Designing a nanobody against virulence-associated protein a

A binder for this site on virulence-associated protein a, from Hyphomicrobiales, had to reconcile two kinds of chemistry. Glutamates, which are costly to strip of water, lay alongside hydrophobic side chains, which favor burial, on a surface built from both helices and loops.

The target sequence was: MKNYIAIHPGEILREEYLKEYALSAYALAKALNVPRTRIERIVAENSRITPDTALRLASFFDTTAEFWLNMQAAYDVSVLQAEKADEFSKISKFECRV

The starting nanobody was: QVQLVESGGGLVQAGGSLRLSCTASGYTRSVFVFAWYRQAPGKERELVAAIRRSGRTNYADSVKGRFTISRDNTKNTVSLQMDSLKPEDTAVYYCNAVRWSGRANRYVDFWGQGTQVTVSS

Computed backbone of the complex, before any changes:
């Protein structure tokens, strides 16, 4: 199945958090004590959410860090599956006995 | 739970147009992504078009310039305007809605039952 629906966690941060709470990327960066450009790149979908950023977001928005990191992993898998499906399909399954 | 109700499929001659519609119900929040997929007999289901809550869209190359996806976030409704239809567009078209599930810690998909589109030459 072709899947063009790769959802970057920066889109979730922008659309479901920043817009809902009327926060700018600048205001969020100040609240998190990180450079403004870190948040700007994430919400522009040009940069990953790292564990450091995930922990800060979890503290500020009262989520888990895993919430953000698992969205990032799902995005990364989606992109790679779209790009390299044929390559991955050639890997034979391991038969495990006991 | 999300229920998706599709409408607008049918038979049309090549070069014609159809408009598909899909309404999501059973929740109070907007679906983050709506999409249309299609599946022709003997083929894999493929993405046709997707639209995000922000309005950003994605189209399969085979439909660019001919199909237009739109959504109404207040009504949780997505539409697919299909113009300049070709026999190869014949397929069952499925509405798809995507949300992030905190419980399952993954994106979860909801699907309609499908609506047949048949384009005769």
């Amino acid at each position: 199945m072709k899947n063009y629906i790769a959802i970057h966690p920066g889109e979730i941060l922008r659309e479901e958090y920043l817009k809902e709470y009327a926060l700018s990327a600048y205001a969020l960066a100040k609240a998190l004590n990180v450079p403004r450009t870190r948040i700007e790149r994430i919400v522009a979908e040009n940069s990953r959410i790292t564990p450091d950023t995930a922990l800060r977001l979890a503290s500020f928005f009262d989520t888990t860090a895993e919430f953000w990191l698992n969205m990032q992993a799902a995005y990364d898998v989606s992109v790679l599956q779209a790009e390299k499906a044929d390559e991955f399909s050639k890997i034979s399954k391991f038969e495990c006995r006991v | 739970q999300v229920q998706l109700v599709e409408s607008g499929g049918g038979l049309v001659q090549a070069g014609g147009s159809l408009r598909l519609s899909c309404t999501a119900s059973g929740y109070t929040r907007s679906v983050f992504v709506f999409a249309w997929y299609r599946q022709a007999p003997g083929k894999e289901r493929e993405l046709v078009a997707a639209i995000r809550r922000s309005g950003r869209t994605n189209y399969a190359d085979s439909v660019k310039g001919r199909f237009t996806i739109s959504r109404d976030n207040t009504k949780n409704t997505v539409s697919l305007q299909m113009d300049s239809l070709k026999p190869e567009d014949t397929a069952v078209y499925y509405c798809n809605a995507v949300r992030w599930s905190g419980r399952a810690n993954r994106y979860v998909d909801f699907w309609g039952q499908g609506t047949q589109v048949t384009v005769s030459s």

Residues are numbered sequentially along each chain, not by an antibody scheme. All structures and outcomes here came from computational prediction of the interface, not from measurement. Each variant was built on, and compared with, the best design so far, called the incumbent. The starting nanobody could not be placed on the target with confidence.

1. In silico, R52V lowered affinity for the target. It replaced a long, positive side chain in CDR2 with a short, branched, nonpolar one. Neither version had a reliable binding geometry, so no particular contact could account for the decline. Arg52 was retained.

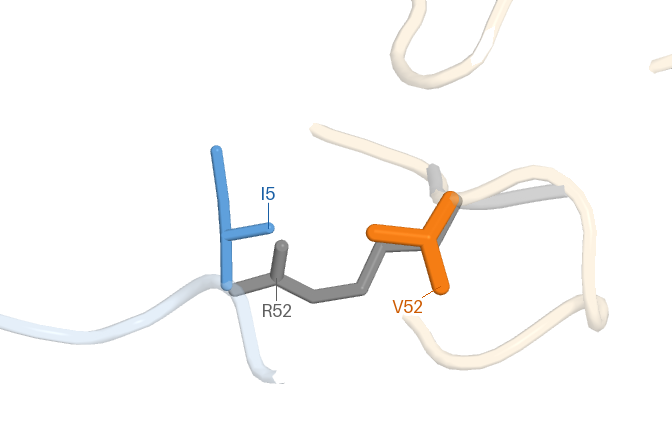
R52V near the target's Ile5, with the old binder overlaid on the new pose; in the close-ups, old side chains are gray, new ones orange and target residues blue. These views use one predicted model apiece and draw its polar contacts as dashes; the text goes by what most predictions agree on, which may be fewer bonds.

2. Predicted affinity after A104L was essentially unchanged. The larger leucine in CDR3 found no consistent partner on the target, and added hydrophobic surface generally helps only if something buries it. The starting design remained the incumbent.

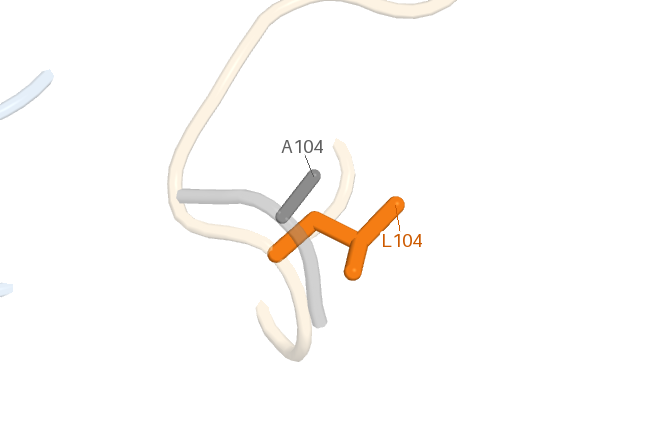
A104L, with no target residue near enough to be drawn.

3. G102T, when placed in the incumbent, shifted predicted binding favorably. Thr102, in CDR3, made no lasting contact with the target, so its contacts did not explain the gain. Threonine allows fewer backbone conformations than glycine and may have steadied the loop. The substitution was carried forward.

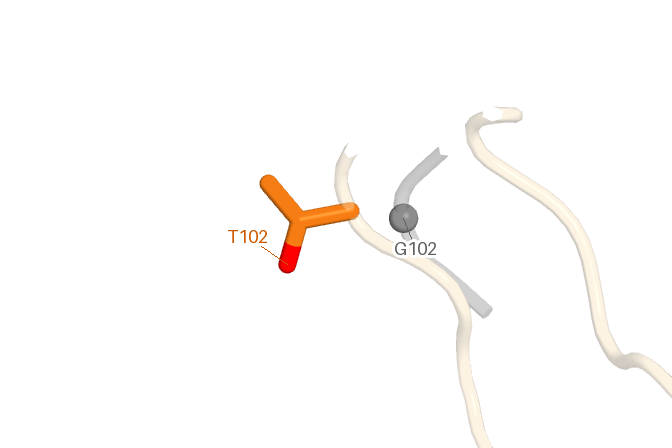
G102T, with no target residue within drawing range.

4. When the binder carried Y107E, its predicted affinity fell sharply. Tyr107, in CDR3, had rested against the target's Ile7, Met71 and Ala74; with glutamate there, the complex could no longer be modelled confidently. A carboxylate was probably a poor replacement for an aromatic ring on this nonpolar patch. Tyr107 stayed.

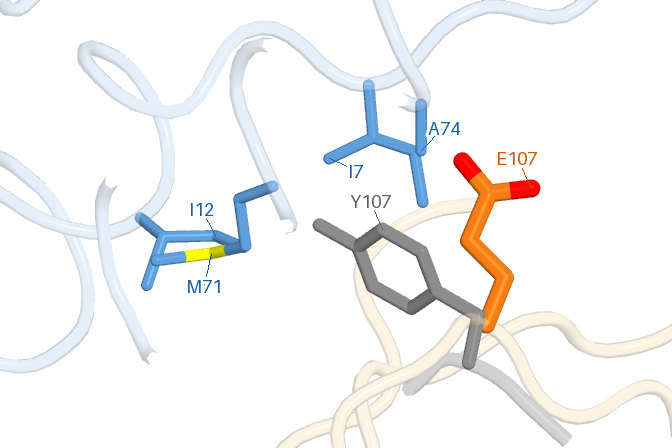
Y107E beside the target's Ile7, Ile12, Met71 and Ala74.

5. F32R, applied to this binder, yielded a variant predicted to bind more tightly. Phe32, in CDR1, had lain against the target's Ile12 and Glu16. Arg32 kept the contact with Ile12 and formed a salt bridge with Glu16. Arginine seemed to suit this boundary because it carries a positive charge at the end of a hydrocarbon stem. This variant became the incumbent.

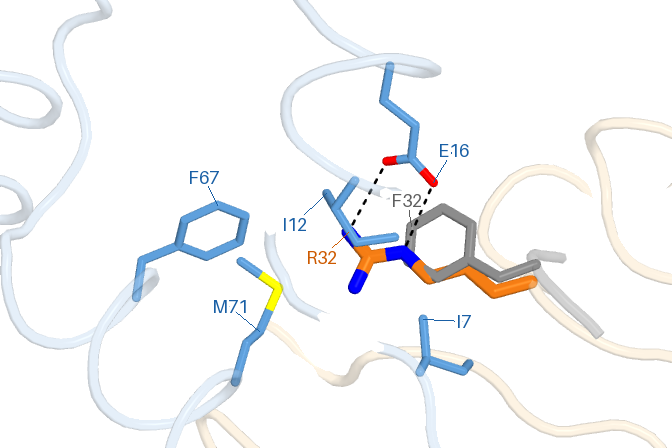
F32R among the target's Ile7, Ile12, Glu16, Phe67 and Met71.

6. Owing to N58E and V98I together, the modelled complex strengthened. In CDR2, Asn58 had touched the target's Ile5, whereas Glu58 had no steady partner. In CDR3, Ile98 reached Ile5, which the shorter Val98 had not done consistently. The binder's Ala50 left Ile5, but its framework Tyr37 joined it, and the backbone of its Leu47 hydrogen-bonded to the target's Asn3. The target's N-terminal segment may have been better seated, although neither substitution could be credited alone. Both were carried forward.

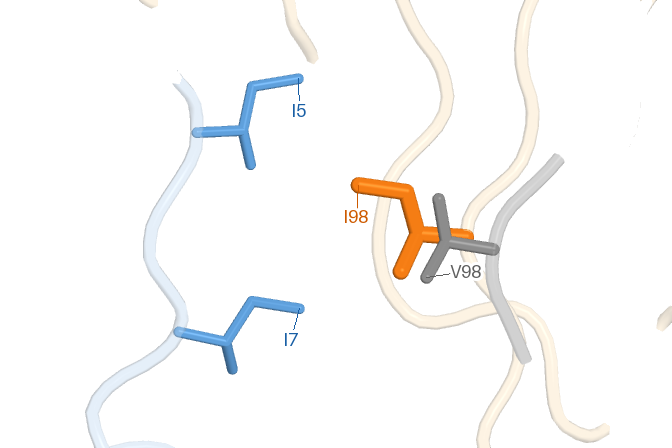
V98I beside the target's Ile5 and Ile7.

7. In silico, R53T made no appreciable difference to affinity. Arg53, in CDR2, had formed a salt bridge with the target's Glu16, while threonine made no persistent contact. That bridge was apparently dispensable, perhaps because the binder's Arg32 already paired with the same glutamate. With nothing gained, the incumbent stood.

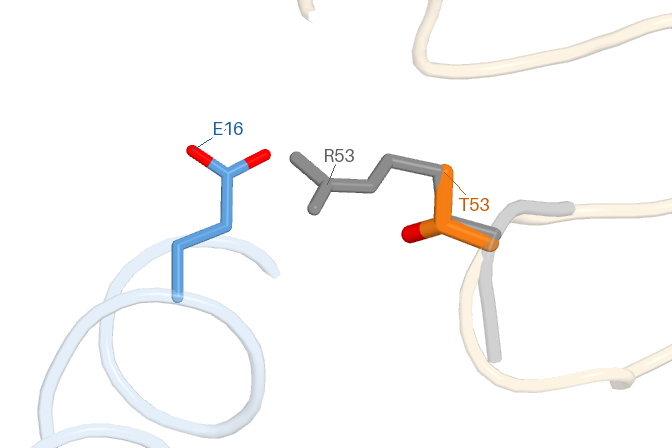
R53T and the target's Glu16.

8. Predicted affinity after W100I was greatly reduced. Trp100, in CDR3, had spread across the target's Phe67, Asn70 and Met71, and the isoleucine variant had no dependable placement. Since isoleucine is also hydrophobic, the breadth and flatness of the indole ring were probably what mattered. Trp100 was kept.

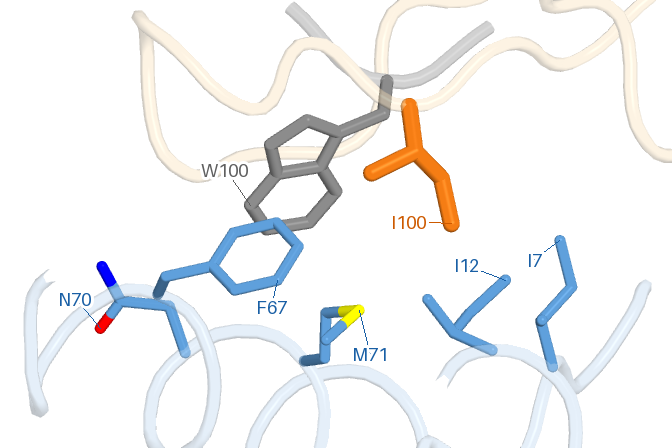
W100I near the target's Ile7, Ile12, Phe67, Asn70 and Met71.

9. S54E, when placed in the incumbent, shifted predicted binding unfavorably. Like the original CDR2 serine, Glu54 touched the target's Glu15, but it brought a negative charge close to both that residue and Glu11. The binder's Asn105 also lost its backbone hydrogen bond to the target's Asn70. Repulsion likely outweighed the new contacts made by the binder's Arg32, including a salt bridge to Glu11. Ser54 remained.

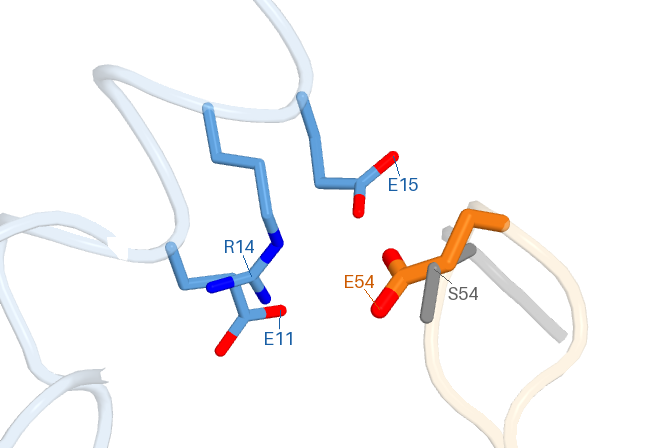
S54E facing the target's Glu11, Arg14 and Glu15.

10. When the binder carried R53K and Y107P, its predicted affinity dropped steeply. Lys53 only grazed the target's Glu16, and Pro107 scarcely met the Ile7 and Ala74 that tyrosine had covered. The binder's Trp100 moved from the target's Phe67 and Asn70 toward Ala74, and its Arg56 lost a salt bridge to Glu11. The tolerance of R53T made proline the likelier cause, but the pair did not isolate it. Neither was adopted.

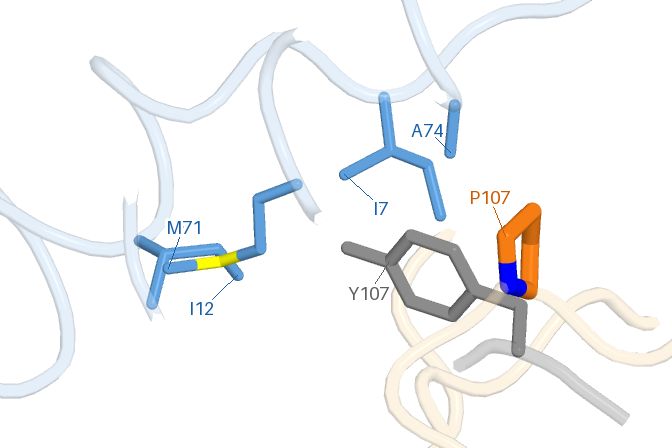
Y107P beside the target's Ile7, Ile12, Met71 and Ala74.

11. Y107R, applied to this binder, yielded a much looser predicted complex. Arg107 gave up the target's Ile7 and Ala74, instead lying against Tyr4 and hydrogen-bonding to Tyr4, Ser78 and the backbone of Ile5. Among other rearrangements, the binder's Arg56 again parted from the target's Glu11. The new hydrogen bonds apparently could not repay these losses, since polar groups must give up water to form them. The incumbent was retained.

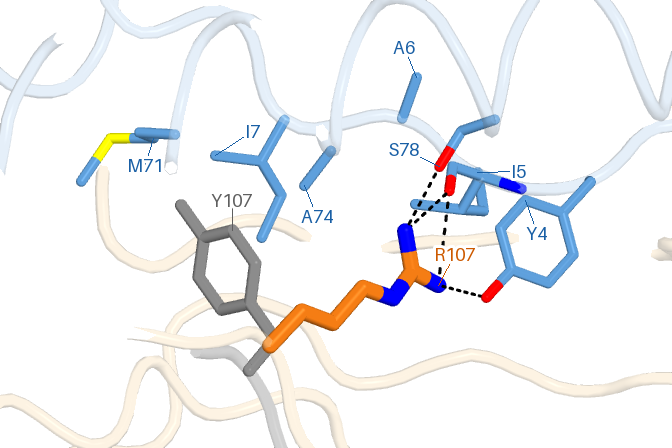
Y107R among the target's Tyr4, Ile5, Ala6, Ile7, Met71, Ala74 and Ser78.

12. Owing to R53V and Y107A together, the modelled complex weakened severely, and its geometry became uncertain. Valine could not reproduce the salt bridge to the target's Glu16, and alanine offered only a methyl group where a ring had covered Ile7 and Ala74. Earlier variants pointed to the missing ring, though the effects were not separated here. Both substitutions were discarded.

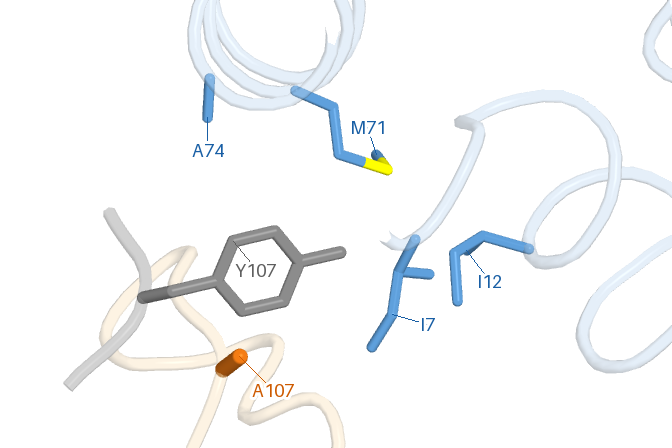
Y107A near the target's Ile7, Ile12, Met71 and Ala74.

13. In silico, Y107L lowered affinity by a wide margin. Leu107 still touched the target's Ile7 but not Ala74, and the nanobody shifted on the target. The binder's Arg32 gained contacts, but its Arg52 and Arg53 lost their salt bridges to Glu11 and Glu16, respectively, and its Leu47 lost the hydrogen bond to Asn3. Hydrophobicity alone seemed insufficient to hold the original orientation. Tyr107 was kept.

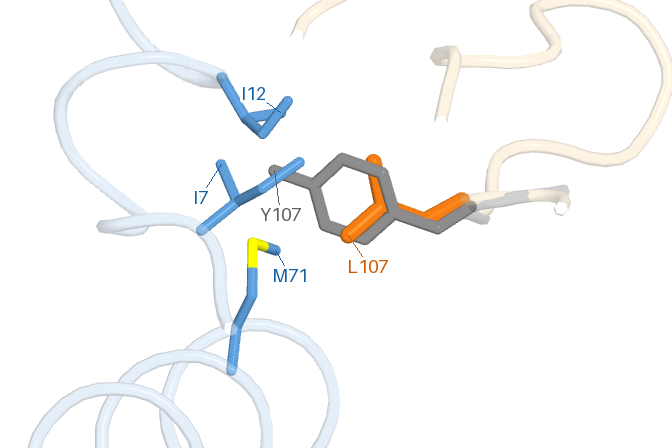
Y107L with the target's Ile7, Ile12 and Met71, the old binder overlaid on the new pose.

14. Predicted affinity after I98T and N105D was reduced. The smaller, more polar Thr98 no longer held the target's Ile5, and the binder's Tyr37 and Leu47 lost, respectively, the contact with Ile5 and the hydrogen bond to Asn3. Asp105, in CDR3, still lay against the target's Asn70 but lacked the backbone hydrogen bond made by Asn105. Either substitution could have been responsible, and neither was retained.

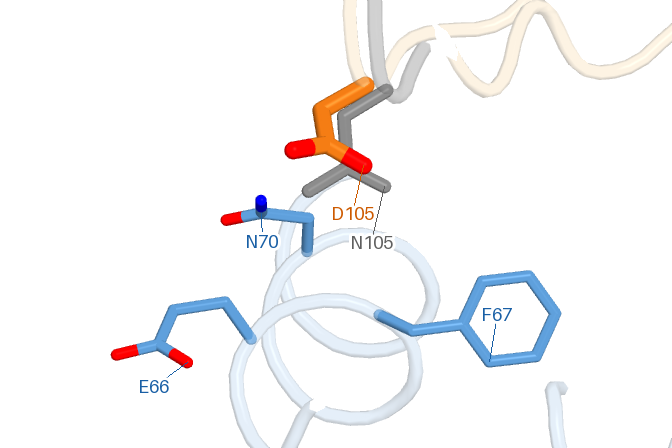
N105D near the target's Glu66, Phe67 and Asn70.

15. I98V and Y107I, when placed in the incumbent, shifted predicted binding very unfavorably. Val98 maintained contact with the target's Ile5, but Ile107 merely brushed Ile7 and Ser78. The binder's Val33, Arg56 and Trp100 lost the target's Ile7, Glu11 and Phe67, respectively. The pattern resembled other replacements of Tyr107, although a cost from I98V could not be excluded. The incumbent stood.

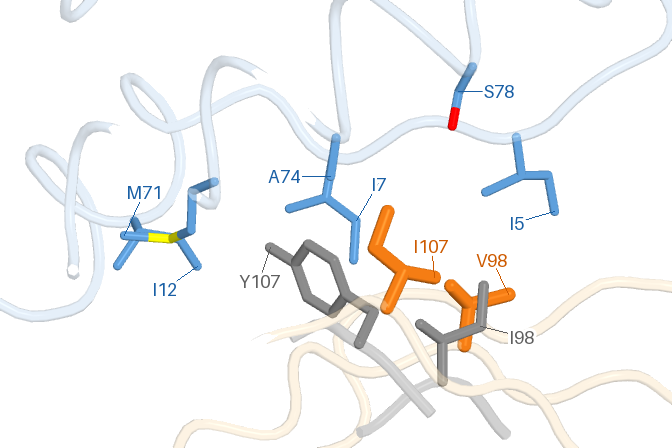
Y107I and I98V with the target's Ile5, Ile7, Ile12, Met71, Ala74 and Ser78.

16. When the binder carried R32H, its predicted affinity fell a long way. His32 touched the target's Ile12 and Glu16, but this shorter, largely uncharged side chain formed no salt bridge. The binder's Tyr37 also lost the target's Ile5, and its Asn105 lost the backbone hydrogen bond to Asn70, suggesting a disturbance beyond CDR1. Arg32 stayed.

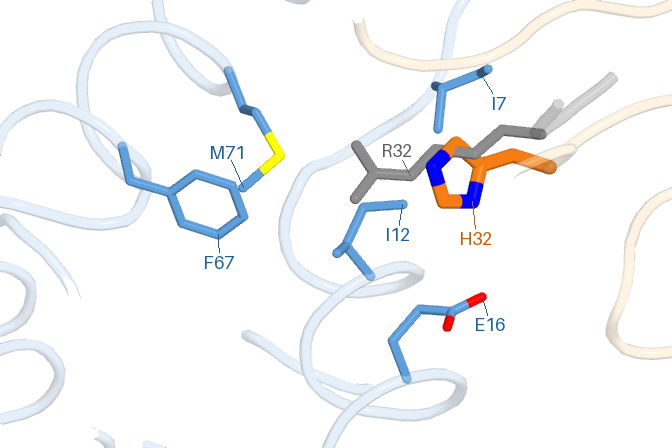
R32H among the target's Ile7, Ile12, Glu16, Phe67 and Met71.

17. Y107F, applied to this binder, yielded a looser predicted complex, though the decline was milder than with the nonaromatic replacements. Phe107 kept the target's Ile7 and touched Met71 instead of Ala74. The ring thus seemed to supply much of the fit. The tyrosine hydroxyl had no identified hydrogen-bond partner, so its benefit was not fully explained. The incumbent was unchanged.

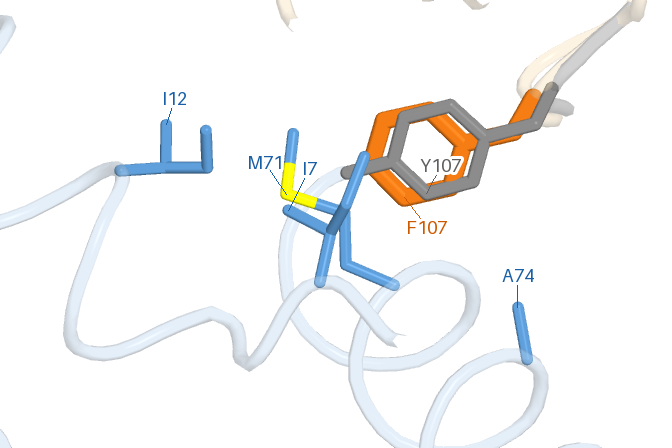
Y107F beside the target's Ile7, Ile12, Met71 and Ala74.

18. Owing to R32W, the modelled complex weakened. Trp32 lay against the target's Ile12 and Met71 but had no salt bridge to Glu16. As with phenylalanine and histidine, ring packing apparently could not replace the charge pairing, although the contacts did not settle why histidine fared worse than tryptophan. Arg32 was retained.

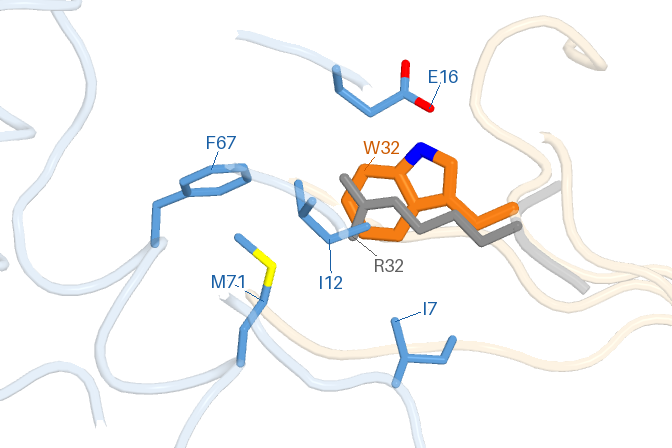
R32W among the target's Ile7, Ile12, Glu16, Phe67 and Met71.

The best design overall was variant 6, which carried F32R, N58E, V98I and G102T. It was predicted to bind far better than the starting nanobody, with a confidently modelled interface.

Its sequence was: QVQLVESGGGLVQAGGSLRLSCTASGYTRSVRVFAWYRQAPGKERELVAAIRRSGRTEYADSVKGRFTISRDNTKNTVSLQMDSLKPEDTAVYYCNAIRWSTRANRYVDFWGQGTQVTVSS

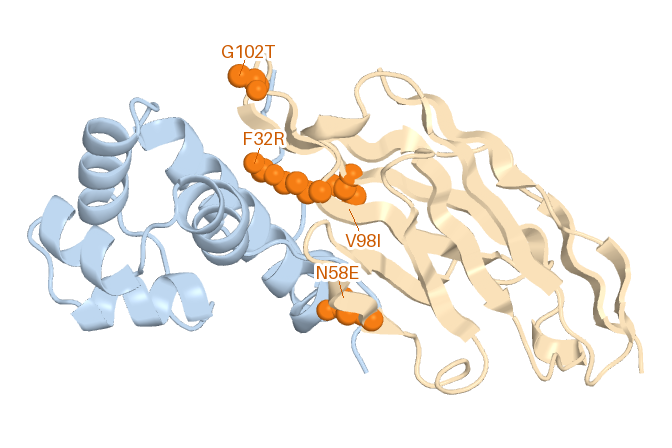
The final complex, with the target in pale blue, the binder in pale orange and side chains differing from the start as orange spheres.

The predictions favored a binder that covered the target's hydrophobic surface with broad rings: tryptophan at 100 against Phe67, Asn70 and Met71, and tyrosine at 107 against Ile7 and Ala74. The binder's Val33, Tyr37, Leu47 and Ile98 gathered around the target's Ile5, while backbone hydrogen bonds tied its Leu47 and Asn105 to the target's Asn3 and Asn70. Threonine was preferred to glycine at binder position 102, despite making no steady contact.

Toward the glutamates, the predictions favored arginine, most clearly at binder position 32, where it met both Ile12 and Glu16. The binder's Arg52 paired with the target's Glu11, and its Arg56 with Glu11 and Glu45, though position 56 was never varied; Arg53 appeared optional. The changes to avoid in the binder, on these predictions, were a negative charge at 54, a ring in place of Arg32, a smaller aliphatic side chain at 100 and, above all, the loss of the aromatic ring at 107.